The target is an HTH marR-type domain-containing protein from Oxalobacteraceae, possibly a single domain of it. Its binding site is mostly helical and mixes hydrophobic patches with many charged side chains.

Target sequence: MPKKHEASLSPRVLAASEALRLTLKRLVREMRRDASENGGDIPLVQYMLLAIIQEQPGIGVAELARMENVRAATMSGHIKSMEEAGLVERSAPDPQDRRRSGLQATALGTERIEALRDKRRDWMAQRIAGLTPAQLSALEAAIEPLNLIGSP

Starting minibinder, 72 residues: SSPLERLLSLARFLFRAIGGSSEKALRELREAEDSMRRVYDSAGKPSPNVMDALFDFMIEFLDQVFKDIDNQ

The two are predicted to dock like this:
């Protein structure tokens, strides 16, 4: 039937669209608030840098600055703060060329990024745990339609 | 599609849903997408930790768009 190409959107669909839009807007704000407040020990920008350094041991400050589109001095400040916190360190000494000062995550840095990821996962699970069984069932049933709506 | 392409599609979807439409906001979206691409490409095969950090960056960007719209 070709009528869905020409049909007006029903009042029910329009109401659901508006309700969903407002709910998504609120959820984004809550996730940002949690990330900002609950980053606690590690500012959000430093968490991202730590993840990159963990994946690319030996990466330099200049390359990180280019990735973040910031001046090298700004990035050096972030790195210095992370070094002082014990999260990153210089790569093993290279007696031949000191200008290549690469970075690697310390054992503490690795532990902290994993703990932060676990804490964020626990935040969502704890909010879901506060739902009634009926509410949880409704949420579970909504996952598939949300995946369909969000697909390109 | 790649994990990056899925994340960028989500970012564009949410950007439109929160009301992002000005030329300034669209330019900022493109810049955010470019930053996420550079990080993703430099990681080679990014781990869950890097993808989580890219997701958090996307949330921060969207929150800034929210604030800009609310202040107008």
């Amino acid at each position: 039937m070709p009528k869905k190409h020409e049909a007006s959107l029903s009042p029910r669909v329009l109401a659901a669209s508006e309700a969903l839009r407002l709910t998504l807007k609120r959820l984004v704000r809550e996730m940002r608030r949690d990330a900002s407040e609950n980053g606690g020990d590690i500012p959000l920008v430093q968490y991202m840098l730590l993840a990159i350094i963990q994946e690319q041991p030996g990466i330099g400050v200049a390359e990180l600055a280019r990735m973040e589109n910031v001046r090298a001095a700004t990035m050096s400040g972030h790195i210095k703060s992370m070094e002082e916190a014990g999260l990153v360190e210089r790569s093993a000494p290279d007696p031949q060329d000191r200008r290549r000062s690469g970075l690697q995550a310390t054992a503490l840095g690795t532990e902290r990024i994993e703990a932060l990821r676990d804490k964020r996962r626990d935040w969502m699970a704890q909010r879901i745990a506060g739902l009634t069984p009926a509410q949880l069932s409704a949420l579970e049933a909504a996952i598939e339609p949300l995946n369909l709506i969000g697909s390109p | 599609s790649s994990p990056l392409e899925r994340l960028l599609s989500l970012a564009r979807f949410l950007f439109r849903a929160i009301g992002g439409s000005s030329e300034k906001a669209l330019r900022e979206l493109r810049e955010a997408e470019d930053s996420m691409r550079r990080v993703y490409d430099s990681a080679g095969k990014p781990s869950p930790n890097v993808m989580d950090a890219l997701f958090d960056f996307m949330i921060e960007f969207l929150d800034q768009v929210f604030k800009d719209i609310d202040n107008q």

All structures here are computer models, and the effects on binding are predicted from them rather than measured. Each variant is compared with the parent sequence, meaning the best design so far, and substitutions are always in the binder.

## Variant 1

Q: What does D63E do in helix 3?

A: Predicted binding stays about the same, so the parent sequence stands. Glutamate still rests against target R32 but lacks the salt bridge that aspartate makes there. Keeping a charge does not guarantee keeping its pairing.

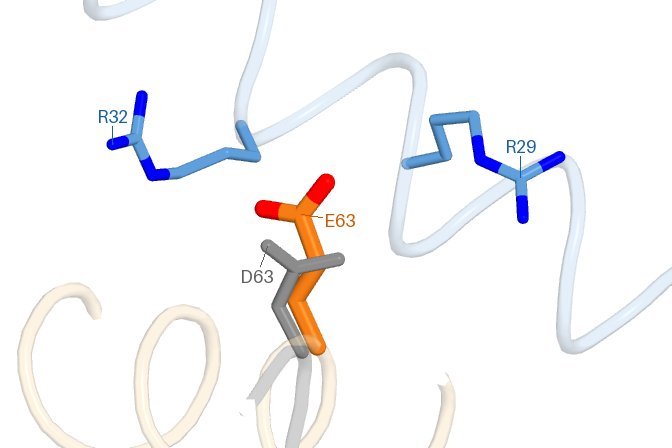
D63E near target R29 and R32, with the old side chain gray, the new one orange and target residues blue. These views use one predicted model apiece and draw its polar contacts as dashes; the text goes by what most predictions agree on, which may be fewer bonds.

## Variant 2

Q: How does L14G, in helix 1, fare?

A: The variant is a comparable predicted binder and is not kept. Leucine lies against target L24, whereas glycine has no lasting contact. New contacts, from binder F13 to target G150 and binder P48 to target R117, may offset the loss.

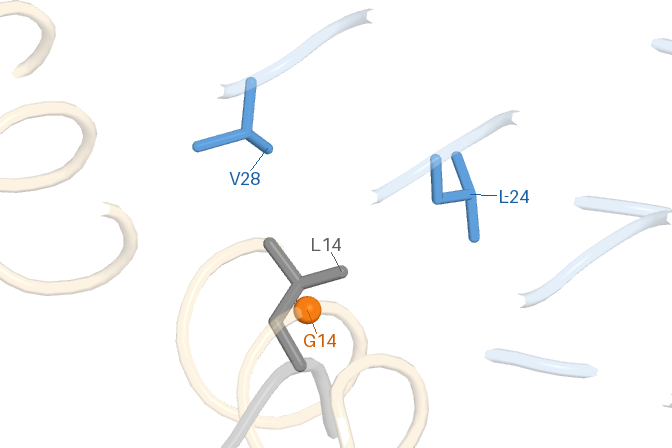
L14G beside target L24 and V28.

## Variant 3

Q: What about L14Y at the same position?

A: This is a poorer predicted binder and is dropped. The tyrosine cannot be placed reliably, so contacts do not explain the result. Since glycine is tolerated, the space by target L24 may simply be too tight for a large ring.

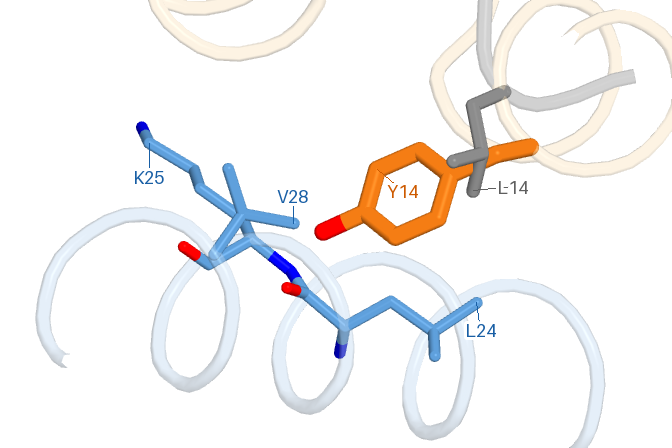
L14Y with target L24, K25 and V28.

## Variant 4

Q: Does E60Q in helix 3 change anything?

A: Predicted binding hardly moves, and the parent sequence stays. Glutamate sits against target R32 and L44, while glutamine only grazes these and V45. The negative charge appears dispensable in this background.

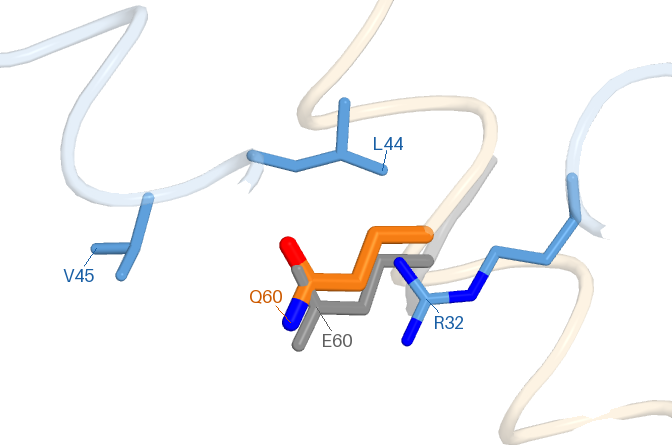
E60Q near target R32, L44 and V45.

## Variant 5

Q: What follows from S42L in helix 2?

A: It gives a better predicted binder, which becomes the parent sequence. Serine touches target M67 and hydrogen-bonds to target Q56. Leucine gives up the side-chain bond, keeps the backbone one and nestles among target I52, I59, L64 and M67. Covering this hydrophobic patch probably outweighs the lost polar contact.

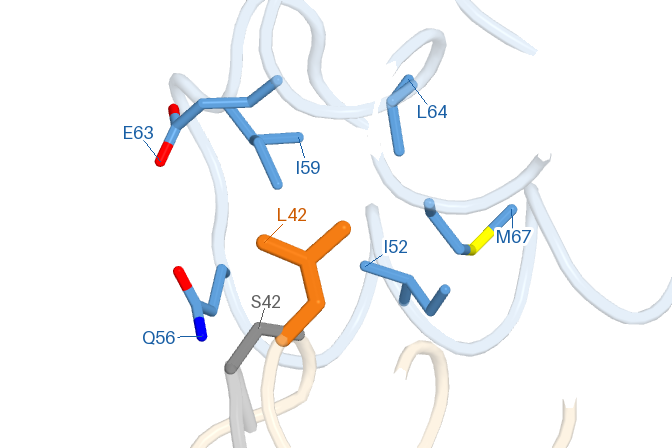
S42L among target I52, Q56, I59, L64 and M67.

## Variant 6

Q: How does I18E in helix 1 compare?

A: The result is a poorer predicted binder, so isoleucine stays. Isoleucine only brushes target R21 and K25, while glutamate forms a salt bridge with K25. However, binder F13 loses target G150 and binder F66 loses target R29. The new ion pair may not repay those losses and the cost of drawing a charge out of water.

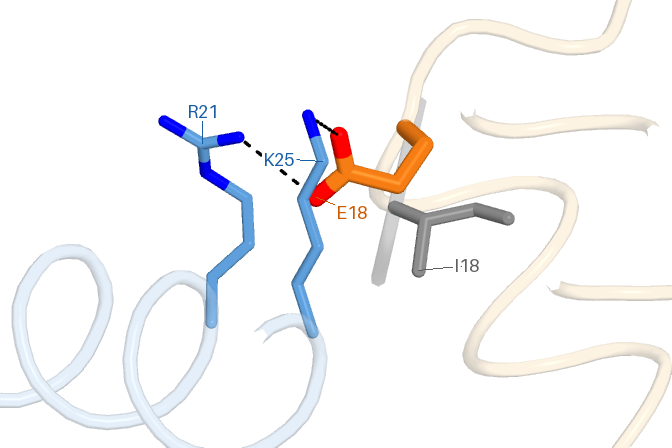
I18E beside target R21 and K25.

## Variant 7

Q: What does L42N/V50I do across helices 2 and 3?

A: The pair makes a poorer predicted binder and is set aside. Asparagine contacts target Q56 and M67 but loses leucine's reach to I52, I59 and L64. At binder position 50, isoleucine keeps target A51 and adds I52 and E55. Uncovering the hydrophobic patch is a plausible cause, though neither substitution is tested alone.

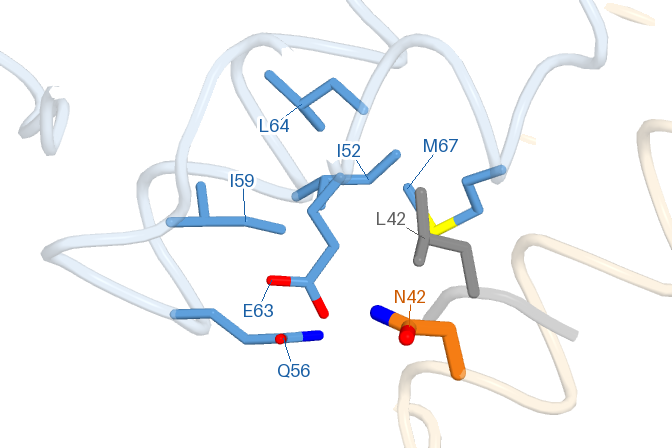
L42N with target I52, Q56, I59, L64 and M67.

## Variant 8

Q: What is the effect of A43N in helix 2?

A: A poorer predicted binder results, and alanine is retained. Its backbone hydrogen bond to target Q56 gives way to asparagine's contact with target E55, while neighbouring binder L42 loses target I52 and I59. The larger side chain may nudge that leucine off its patch.

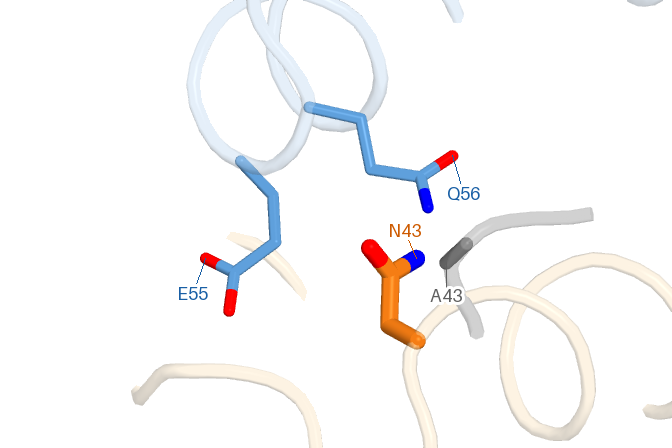
A43N next to target E55 and Q56.

## Variant 9

Q: How does S35K in helix 2 turn out?

A: This variant is a better predicted binder and is carried forward. Serine has no consistent partner, but lysine lies along target M48 and forms a salt bridge with target E68. Its hydrocarbon stem and positive tip seem to suit a methionine with an acid nearby.

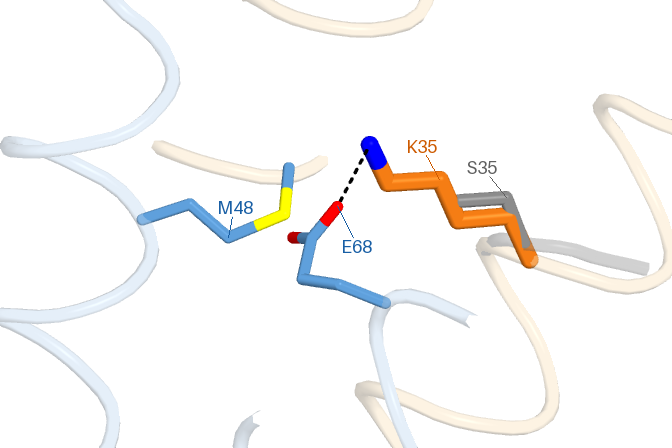
S35K with target M48 and E68.

## Variant 10

Q: What comes of V39F/P48D, in helices 2 and 3?

A: Predicted binding is much the same, and neither substitution is kept. Phenylalanine meets target M48, I52 and M67, just as valine does. Aspartate forms a salt bridge with target R117, which proline scarcely reaches. Together, the extra bulk and added ion pair bring no clear benefit.

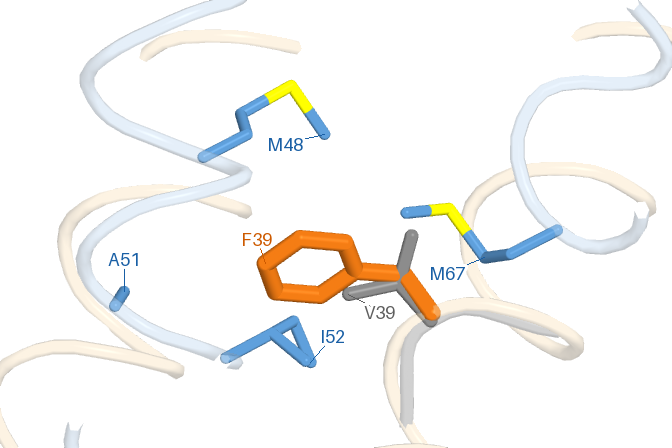
V39F among target M48, A51, I52 and M67.

## Variant 11

Q: Does K45R, in the loop between helices 2 and 3, matter?

A: It yields a similar predicted binder, leaving the parent sequence in place. Both positive side chains only skim target E55, so the exchange probably has little to act on.

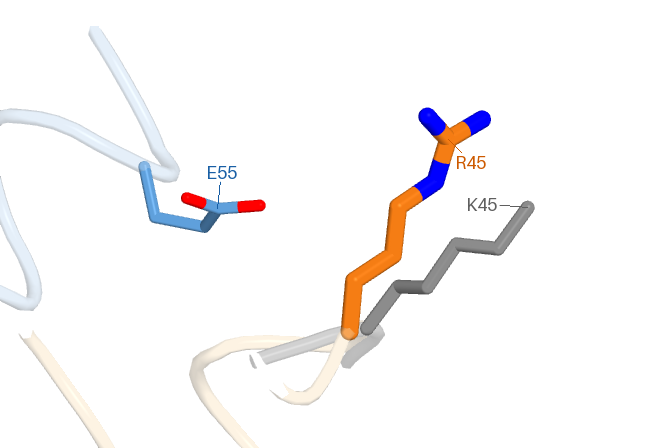
K45R near target E55.

## Variant 12

Q: How does the combination L42N/D63E fare?

A: It is a poorer predicted binder and is discarded. Asparagine again loses target I52 and I59, and binder V39 loses target M48 and M67. Glutamate at binder position 63 keeps target R32 and adds R29. D63E alone is neutral in an earlier parent sequence, so suspicion falls on L42N, without proof.

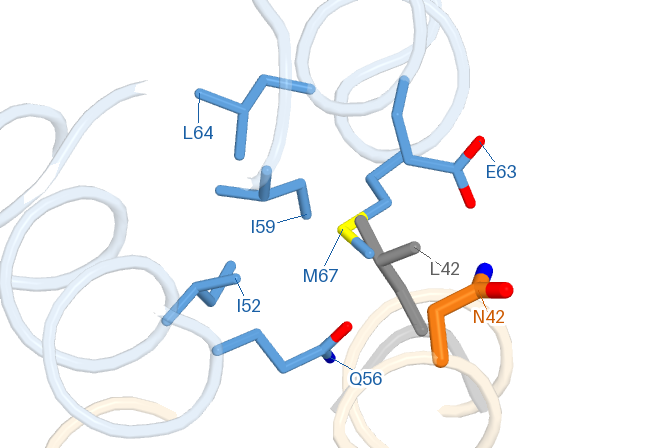
L42N beside target I52, Q56, I59, L64 and M67.

## Variant 13

Q: What happens with I18V in helix 1?

A: Predicted binding is essentially unchanged, and the variant is not adopted. In this parent sequence isoleucine touches target K25, while the shorter valine has no stable contact. That contact seems expendable, which suggests that the trouble with I18E comes from introducing glutamate.

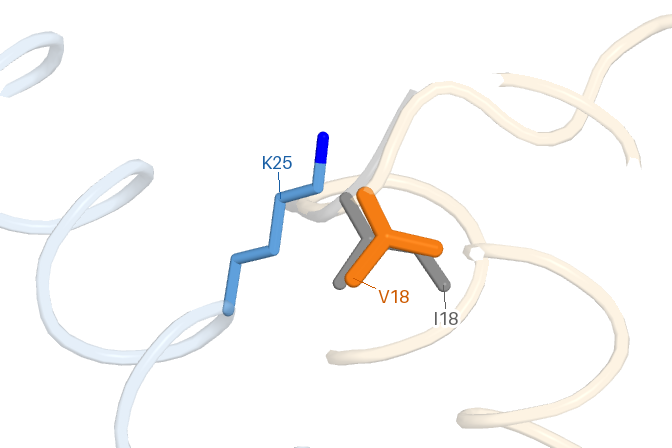
I18V next to target K25.

## Variant 14

Q: What does N49Y do, early in helix 3?

A: The two designs are about level as predicted binders, so asparagine stays. It hydrogen-bonds to target Q54, E114 and R117 and touches I113. Tyrosine lies against all four without those bonds, and its broad surface may make up for them.

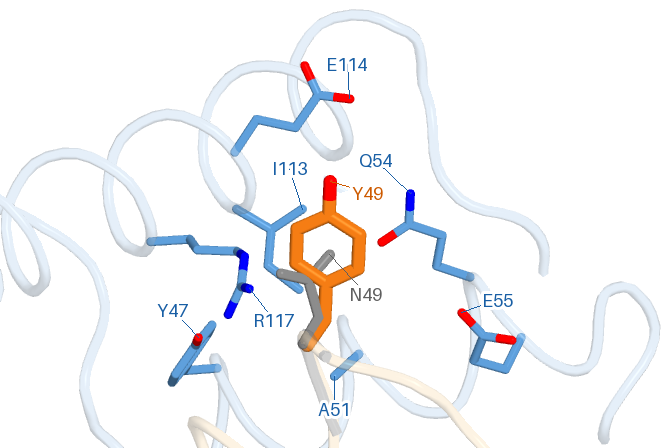
N49Y among target Q54, I113, E114 and R117.

## Variant 15

Q: And what does N49G do?

A: Glycine makes a poorer predicted binder and is not kept. Asparagine's hydrogen bonds and packing vanish, leaving only glancing contact with target Y47, A51 and R117. Taken with N49Y, this suggests that the position needs a side chain to occupy it. Glycine may also loosen the helix.

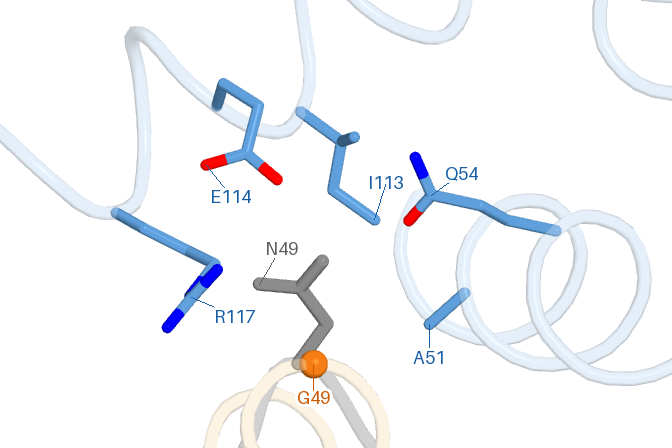
N49G with target A51, Q54, I113, E114 and R117.

## Variant 16

Q: How does D56Q in helix 3 compare?

A: The variant is a better predicted binder and takes over as the parent sequence. Glutamine still touches target R120 but loses aspartate's salt bridge to it and its contact with target Y47. Binder D52, one turn away, now packs against and hydrogen-bonds to Y47. Removing a charge from this acidic helix face may let D52 settle more favorably.

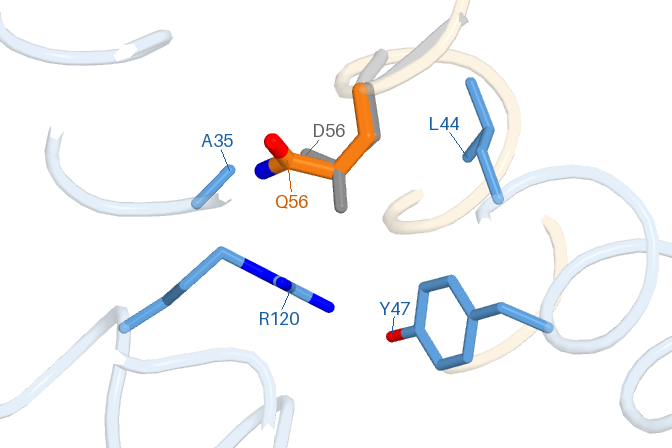
D56Q near target A35, L44, Y47 and R120.

## Variant 17

Q: What is the effect of K45S/F66I, in the loop and helix 3?

A: Together they give a better predicted binder, and both are kept. Serine, like lysine, hardly reaches target E55. Isoleucine preserves phenylalanine's contacts with target K25 and V28 and adds R29. Meanwhile, binder I18 gains target K25 and binder I59 loses target V28. The smaller, branched side chain may fit better, but the two substitutions' effects cannot be separated.

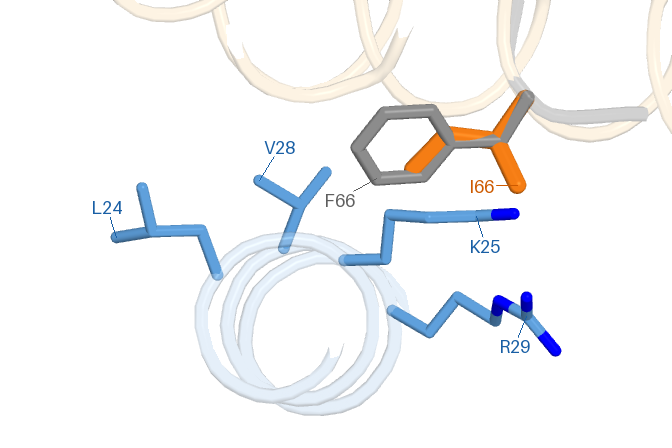
F66I beside target L24, K25, V28 and R29.

## What the target favors

The best design carries S35K/S42L/K45S/D56Q/F66I. It is a far better predicted binder than the start, and its interface is modelled with confidence.

Final sequence: SSPLERLLSLARFLFRAIGGSSEKALRELREAEDKMRRVYDLAGSPSPNVMDALFQFMIEFLDQVIKDIDNQ

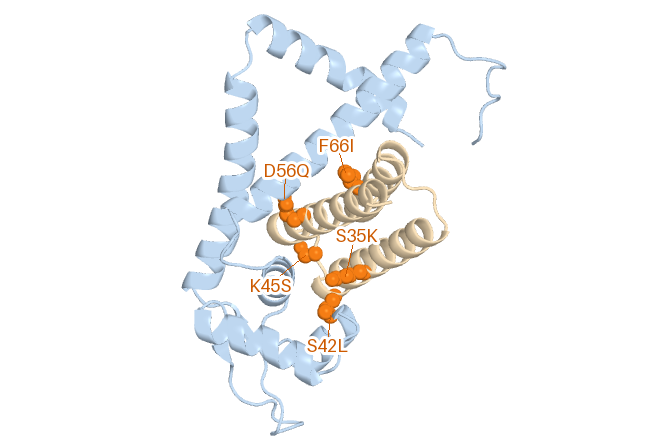
The final complex, with the target pale blue, the binder pale orange and side chains that differ from the start as orange spheres.

On binder helix 2, the predictions favor leucine at 42 for the hydrophobic patch of target I52, I59, L64 and M67, supported by a nonpolar residue at 39 and a small alanine at 43. At binder position 35, they favor a long, positive side chain that reaches target M48 and E68.

On helix 3, position 49 is best occupied by a side chain that engages target Q54, I113 and R117, whether through hydrogen bonds or packing. Neutral glutamine is preferred to aspartate at binder position 56, with binder D52 engaging target Y47 and R120. Isoleucine at 66 is favored in combination with serine at 45. Binder A53, F55, F57 and I59 supply further nonpolar contact, though no variant tests them.

The predictions argue against tyrosine at binder position 14, glutamate at 18, asparagine at 43, glycine at 49 and small polar residues at 42. An added salt bridge is no guarantee of better predicted binding, and seems most useful when it leaves the surrounding packing intact.